Student: The target is a DUF6894 domain-containing protein from Rhizobiaceae: MPQRYFFHIRKHNHLQLDPEGVELPSHTAALEEAVEAARELLAVKVRNGEVVNGDQFEITDEKGQIIHVLPFRSVLRLKD

The starting antibody Fv, numbered sequentially along each chain: VH: QVQLQQSGPELEKPGASVKISCKASGYDFTDYGMNWVKQSHGKSLEWIGLIHPGDGKTSYNQKFRGKATLTVDKSSSTAYMDLLSLTSEDSAVYFCARDNLDTGLGDYWGSGTPVTVSS VL: DIELTQSPAIMSASPGEKVTMTCSASSSVLYVHWYQQKSGTSPKRWIYDTSKLDSGVPGRFSGSGSGNSYSLTISSVEAEDDATYYCQQEVYRPITFGSGTKVEIK

Predicted starting complex, target first:
Amino acid sequence: MPQRYFFHIRKHNHLQLDPEGVELPSHTAALEEAVEAARELLAVKVRNGEVVNGDQFEITDEKGQIIHVLPFRSVLRLKD
Amino acid sequence: QVQLQQSGPELEKPGASVKISCKASGYDFTDYGMNWVKQSHGKSLEWIGLIHPGDGKTSYNQKFRGKATLTVDKSSSTAYMDLLSLTSEDSAVYFCARDNLDTGLGDYWGSGTPVTVSS
Amino acid sequence: DIELTQSPAIMSASPGEKVTMTCSASSSVLYVHWYQQKSGTSPKRWIYDTSKLDSGVPGRFSGSGSGNSYSLTISSVEAEDDATYYCQQEVYRPITFGSGTKVEIK
């Protein structure tokens, strides 16, 4: 059953709200979208020479319950 | 140096309440989250919840809703957990653990606060 | 809730042996953290983001895995490695920990 997920971004001291959300078929689909969105946002930050750490998604359902938390840096494939 | 200093052991009777503290030092208290974790004797770890001191937002494990309340005092860089209506099942060691926005739970842990609920 | 099943629950090893323990998740979790806990002490984060060693962790430790299956390996155990090791996921809420693998060094 599709439901609406909200992709809020936590930036240190505050939460940047997603006022619209996106309809997606499942919690798993929401996590997959969050991974792709984090990659896109980091790519923009890299292109602009911006700091790439410090942000994470807080993904909520329509009732505001947090179902996923995804640090943006966790989507980068970095090795020592 | 980052330190999380927890309040000392508690011995309580069933039905009582207890407030556990976790005083943070060595970093900007509002830049990191604070998790609380329960460990019953001889058992694994259970996540209770997380509070963000910067905006006061909380997230709870549903199992602990109504049992635990998380608060912070930014002026003293201290996180608190209240446990209500204690039963013997609440006897455990309770840890605070810092939440790093990049690396997640547990880059630093408090020393733990034992709570014993006597019959 | 995501269940993390660790195997084995208990193992013994002699100094110098290679040991490997596993953490199996009930759903794909993207990454796990590993904690070392010695008796009577707080857990200490040992490996984060699946494979990254936390500060001060000896190079004989490594982590790997993806999706549902993760592992922690000690290439050559030492006496100080006697502890219980827990895996943990945090992408799905609530945050959950594995049941632990107790490593006994003979």

Tutor: Every structure and outcome here is a computed prediction, not a laboratory measurement.

Student: Is heavy-chain D55->T + heavy-chain L101->I + light-chain Y31->E an upgrade?

Tutor: No, a large predicted downgrade. Originally, heavy-chain D55 forms a salt bridge with target R10, heavy-chain L101 nestles against target R10, H12, G54 and Q56, and light-chain Y31 rests on target S74. The variant cannot be placed reliably, so no mutation can be singled out. The starting design remains our template, the best so far.

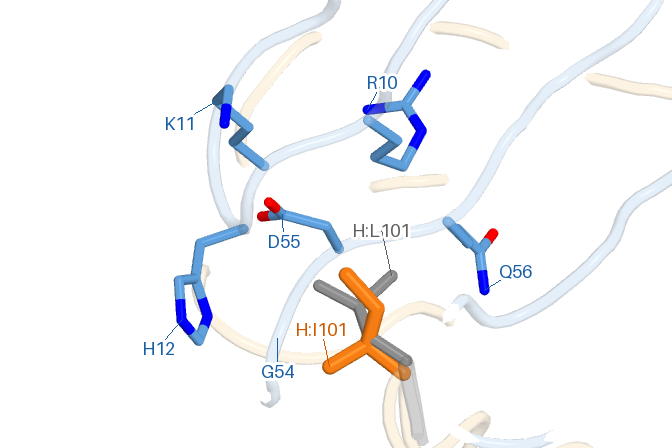
Heavy-chain L101->I overlaid on the template's pose near target R10, H12, G54 and Q56, with the old side chain gray, the new one orange and target residues blue. Only one of the repeated predictions is pictured each time, with dashes for its possible hydrogen bonds; the text follows the consensus of the predictions, so the two can differ.

Student: I'm thinking about light-chain V91->W. Worth it?

Tutor: Not for binding; little change is expected. In CDR-L3, valine touches target L31 and hydrogen-bonds through its backbone to target H68 and V69. Tryptophan keeps those links and spreads onto target I59 and L70. However, light-chain Y92 loses target L31 and light-chain R93 packs less against target I67, perhaps cancelling the benefit. The template stays.

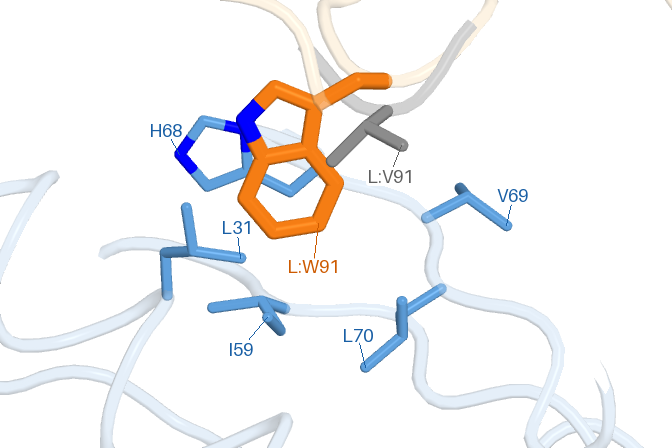
Light-chain V91->W beside target L31, I59, H68, V69 and L70.

Student: Would ordering heavy-chain D31->T + heavy-chain G54->E + light-chain Y92->F give me a better binder?

Tutor: No, an equivalent one, by prediction. The heavy-chain threonine and glutamate turn glancing contacts with target H12 and N13 into packing. Phenylalanine meets target L31 and H68 just as tyrosine does, suggesting the hydroxyl matters little. Nothing carries forward.

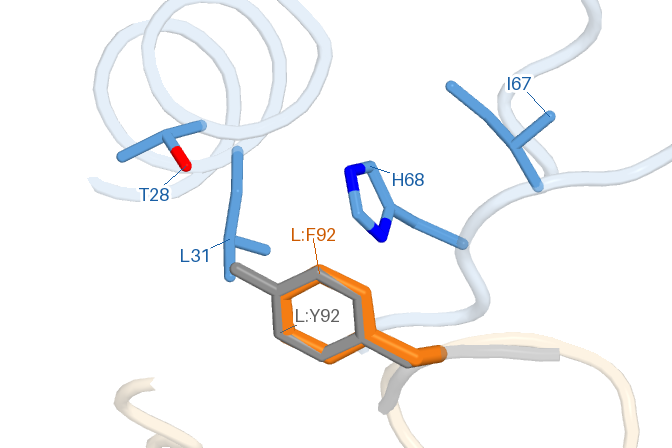
Light-chain Y92->F beside target L31 and H68.

Student: Is heavy-chain D102->K + light-chain V91->I + light-chain R93->T an upgrade?

Tutor: No, a steep predicted downgrade. At heavy-chain 102, lysine loses aspartate's hydrogen bonds to target N53 and G54 and brings positive charge near target R73. Isoleucine drops the bond to target H68. Threonine keeps arginine's backbone link to target I67 but none of its packing along target I66, I67 and V69. New bonds to target R73 apparently cannot compensate.

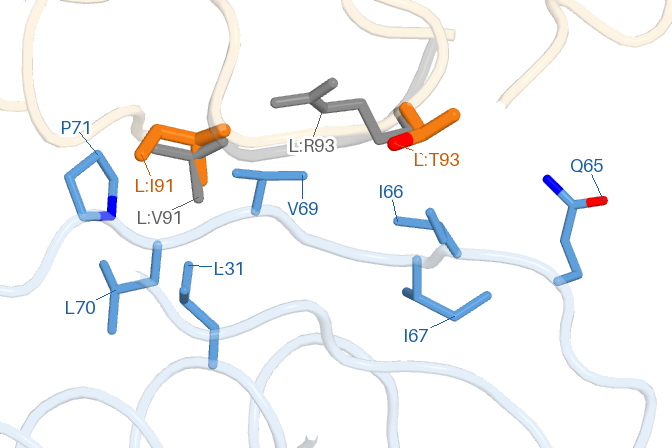
Light-chain V91->I + R93->T near target L31, I66, I67 and V69.

Student: What about heavy-chain D55->E? Worth it?

Tutor: Probably not; binding is predicted to fall. The salt bridge to target R10 survives and bonds to target N13 appear, but heavy-chain L101 loses its packing on target H12, G54 and Q56. The longer acid may hold its partner at the cost of shifting the neighbouring loop.

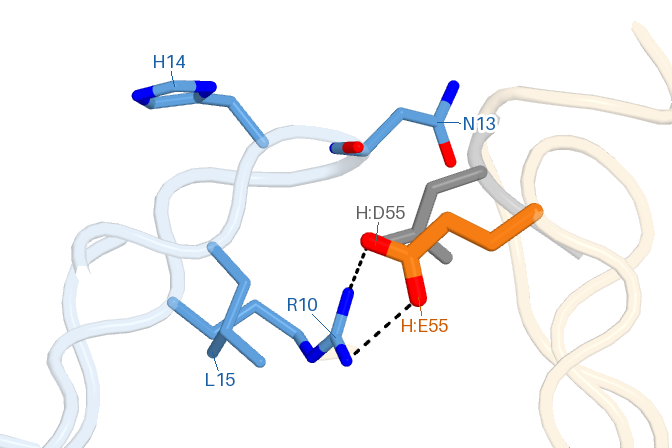
Heavy-chain D55->E near target R10 and N13.

Student: Would heavy-chain L101->P + light-chain Y31->V + light-chain R93->H give me a better binder?

Tutor: No, a worse one is predicted. Proline keeps target G54 and the backbone bond to target Q56 but no longer reaches target R10 or H12. Valine loses tyrosine's contact with target S74, and histidine packs less extensively along the target strand than arginine. Any of these could contribute.

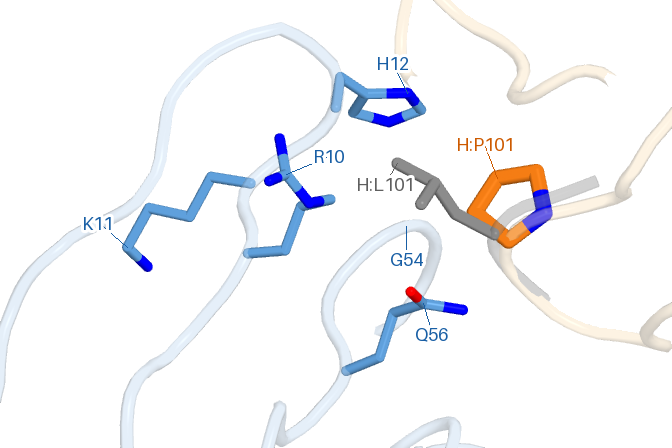
Heavy-chain L101->P near target R10, H12, G54 and Q56.

Student: Is light-chain R93->D an upgrade?

Tutor: No, a major predicted downgrade, with no dependable pose. Arginine's long side chain lies along target I66, I67 and V69. A short acid probably cannot cover that hydrophobic surface, and it also reverses the charge.

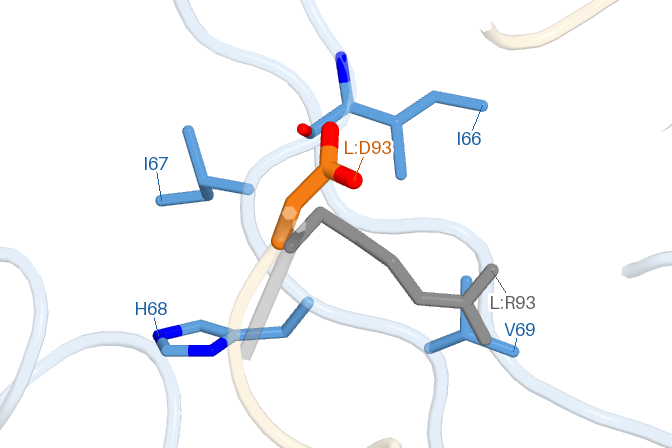
Light-chain R93->D overlaid on the template's pose beside target I66, I67 and V69.

Student: Is light-chain E90->K worth it?

Tutor: Probably not; binding is predicted to fall sharply, and the pose becomes uncertain. The glutamate only grazes target V69, so direct contacts don't explain this. It may support the shape or charge balance of CDR-L3.

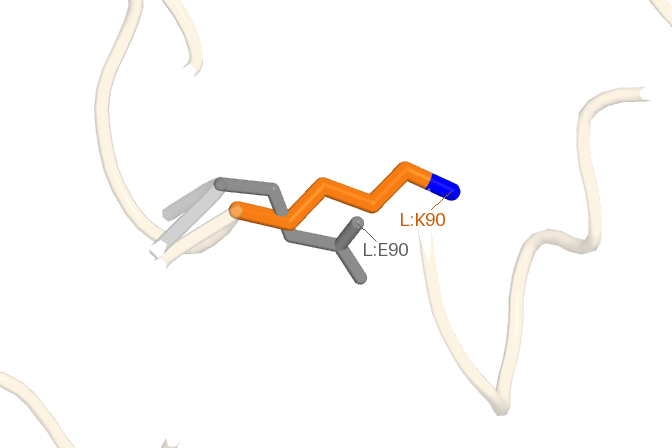
Light-chain E90->K overlaid on the template's pose, with no target residue close enough to draw.

Student: Would ordering heavy-chain N100->D give me a better binder?

Tutor: Yes, a better one is predicted, and it becomes the template. This CDR-H3 asparagine has no stable target contact, and aspartate merely brushes target Q56. The contacts leave the gain unexplained, though the added charge might help position the loop.

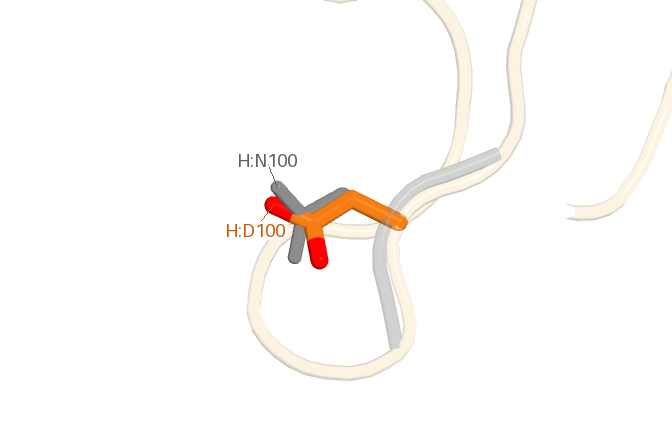
Heavy-chain N100->D, with no target residue close enough to draw.

Student: On that template, is light-chain V91->W an upgrade?

Tutor: No, a predicted downgrade. Tryptophan adds packing on target H68 and L70, but light-chain Y92 again loses target L31, and heavy-chain K57 loses its salt bridge to target E58. Fitting the ring may disturb the wider interface, so valine stays.

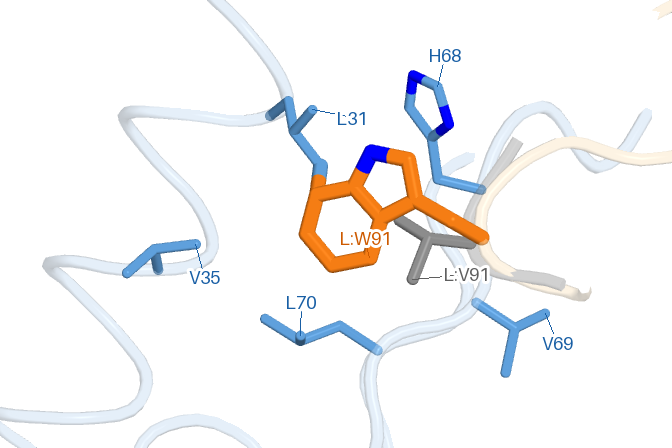
Light-chain V91->W beside target L31, H68, V69 and L70.

Student: I'm thinking about heavy-chain H52->R + heavy-chain L101->M + light-chain V91->W. Worth it?

Tutor: Probably not; weaker binding is expected. Arginine reaches target Q56 and E58, but trades histidine's hydrogen bond to target R10 for a close like charge. Methionine keeps most of leucine's contacts, losing target K11, while tryptophan covers much more than valine. A broader footprint does not guarantee improvement, and the cause here is unclear.

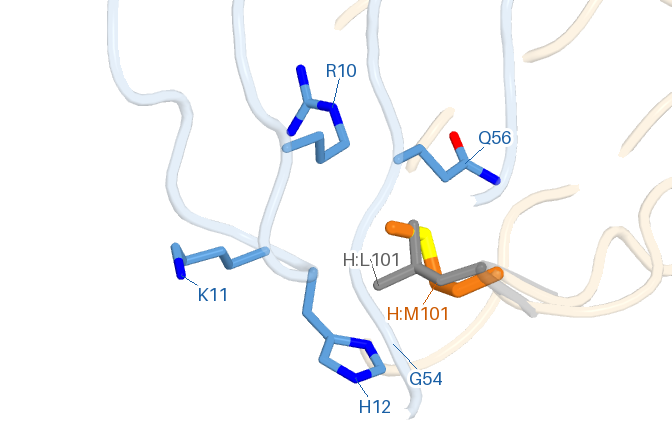
Heavy-chain L101->M near target R10, K11, H12, G54 and Q56.

Student: Would heavy-chain K57->F give me a better binder?

Tutor: No, a much worse one, by prediction. This CDR-H2 lysine pairs with target E58 and leans on target L15, despite sitting near positive target R10. Phenylalanine loses both contacts and just skims target R10. A rigid, bulky ring may fit this charged spot poorly.

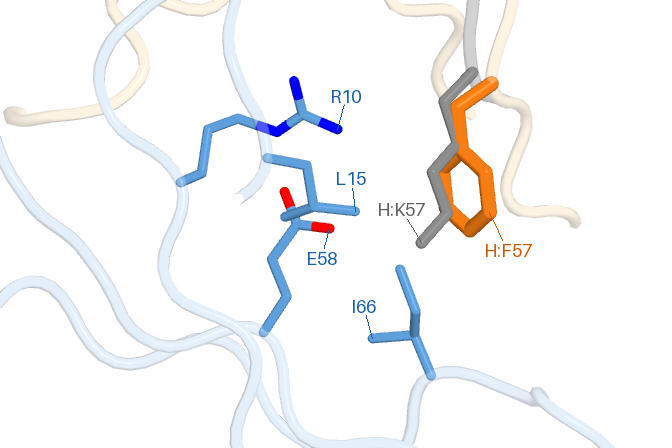
Heavy-chain K57->F near target R10, L15, E58 and I66.

Student: Is heavy-chain D100->A + light-chain Y31->L + light-chain Y92->I an upgrade?

Tutor: No, a large predicted downgrade. Leucine still touches target S74, but isoleucine loses tyrosine's contact with target L31. Alanine removes the acid we gained earlier, and nearby heavy-chain D102 lets go of target N53 and G54. That fits a supporting role for heavy-chain D100, without isolating it.

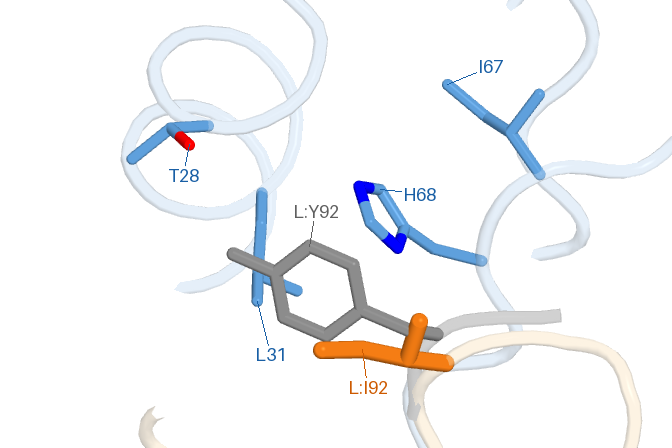
Light-chain Y92->I near target L31 and H68.

Student: How about heavy-chain F29->Y + heavy-chain D102->E + light-chain R93->K? Worth it?

Tutor: Probably not; predicted binding drops steeply, with no reliable pose. Heavy-chain F29 has no lasting target contact, but the other mutations alter the bonds to target N53 and G54 and the packing along target I66, I67 and V69. Preserving charge is not enough here, though the culprit is unknown.

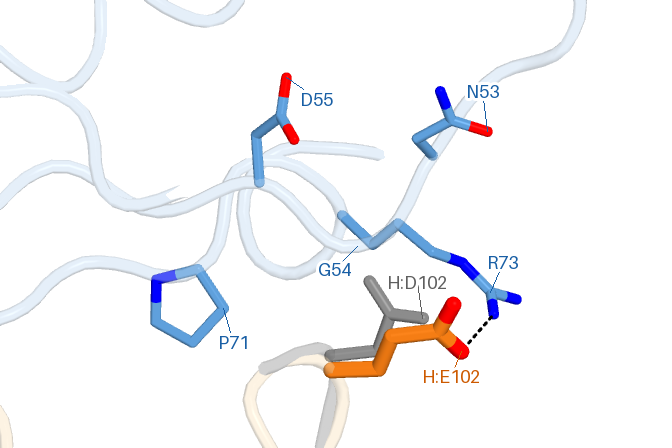
Heavy-chain D102->E overlaid on the template's pose near target N53, G54 and R73.

Student: Would ordering heavy-chain H52->R + light-chain L30->W + light-chain V91->W give me a better binder?

Tutor: Yes, a better one is predicted, and all three join the template. In CDR-L1, leucine touches only target L31; tryptophan also covers target V35, L70 and V75 and hydrogen-bonds to target S74. Light-chain W91 extends over target A30, I59 and L70, and heavy-chain R52 bonds to target Q56. The two rings plausibly fill a hydrophobic patch together. The similar earlier combination had heavy-chain L101->M instead of light-chain L30->W, so neither difference is isolated.

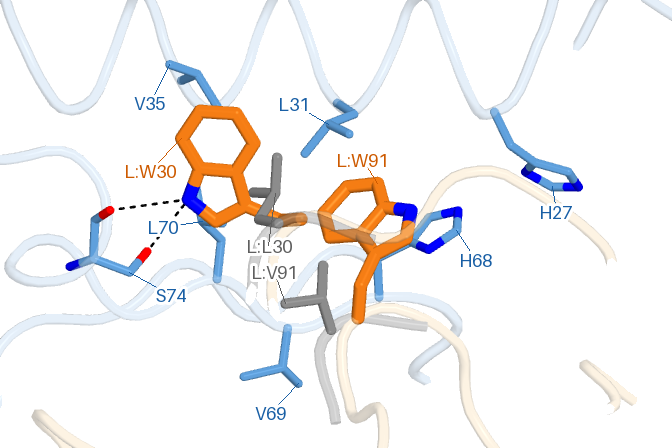
Light-chain V91->W + L30->W around target L31, V35, H68, L70 and S74.

Student: Is heavy-chain K57->S + light-chain S28->I + light-chain D49->N an upgrade?

Tutor: Yes, a predicted upgrade, and the new template. Serine gives up lysine's salt bridge to target E58 and packing on target I66, but removes a like charge beside target R10 without phenylalanine's bulk. Isoleucine newly grazes target T28 and L31, while asparagine, like aspartate, hardly meets target S74. Light-chain K52 also gains a bond to the backbone of target L78. The credit cannot be divided.

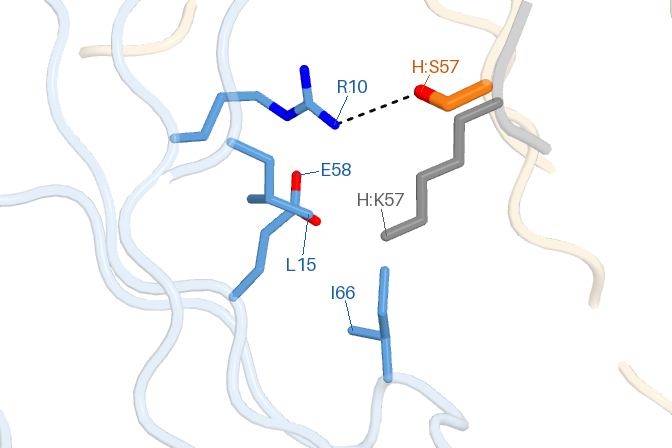
Heavy-chain K57->S near target R10, L15, E58 and I66.

Student: Is heavy-chain G54->I worth it?

Tutor: Probably not; binding is predicted to fall heavily, leaving no trustworthy pose. This glycine only skims target N13. Glutamate was tolerated here in an earlier combination, so the trouble may be isoleucine's branched, hydrophobic shape in the CDR-H2 loop.

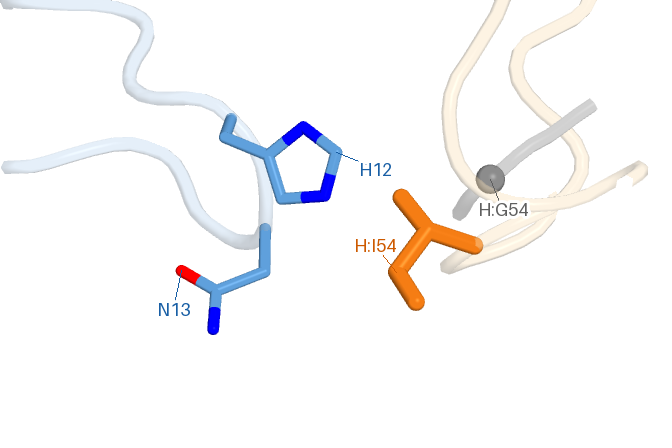
Heavy-chain G54->I overlaid on the template's pose near target H12 and N13.

Student: Which design is best overall?

Tutor: The current template, predicted to be far better than the start, with a confidently modelled interface. It carries heavy-chain H52->R + K57->S + N100->D and light-chain S28->I + L30->W + D49->N + V91->W.

Its sequence is: VH: QVQLQQSGPELEKPGASVKISCKASGYDFTDYGMNWVKQSHGKSLEWIGLIRPGDGSTSYNQKFRGKATLTVDKSSSTAYMDLLSLTSEDSAVYFCARDDLDTGLGDYWGSGTPVTVSS VL: DIELTQSPAIMSASPGEKVTMTCSASSIVWYVHWYQQKSGTSPKRWIYNTSKLDSGVPGRFSGSGSGNSYSLTISSVEAEDDATYYCQQEWYRPITFGSGTKVEIK

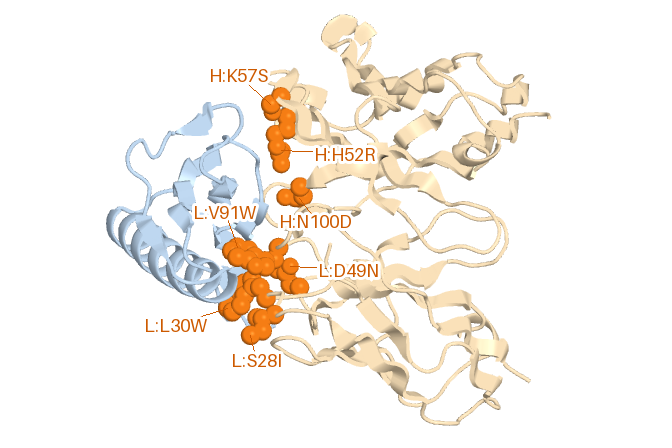
The final complex, with the target pale blue, the binder pale orange and side chains that differ from the start as orange spheres.

Student: What does this target want from a binder?

Tutor: On the hydrophobic surface around target L31, V35, I59 and L70, the predictions favor tryptophans at light-chain 30 and 91 together, alongside heavy-chain R52; light-chain W91 alone brings no gain. They favor keeping an aromatic ring at light-chain 92, arginine at light-chain 93 along target I66 to V69, and the CDR-L3 backbone bonds to that strand.

On the polar side, they favor short acids: heavy-chain D55 against target R10, heavy-chain D102 against target N53 and G54, and heavy-chain D100 in support. Leucine suits heavy-chain 101, between target R10, H12 and Q56, and a small serine is accepted at heavy-chain 57.

They disfavor reversing the charge at light-chain 90 or 93, lengthening heavy-chain D55, and placing isoleucine at heavy-chain 54 or phenylalanine at heavy-chain 57.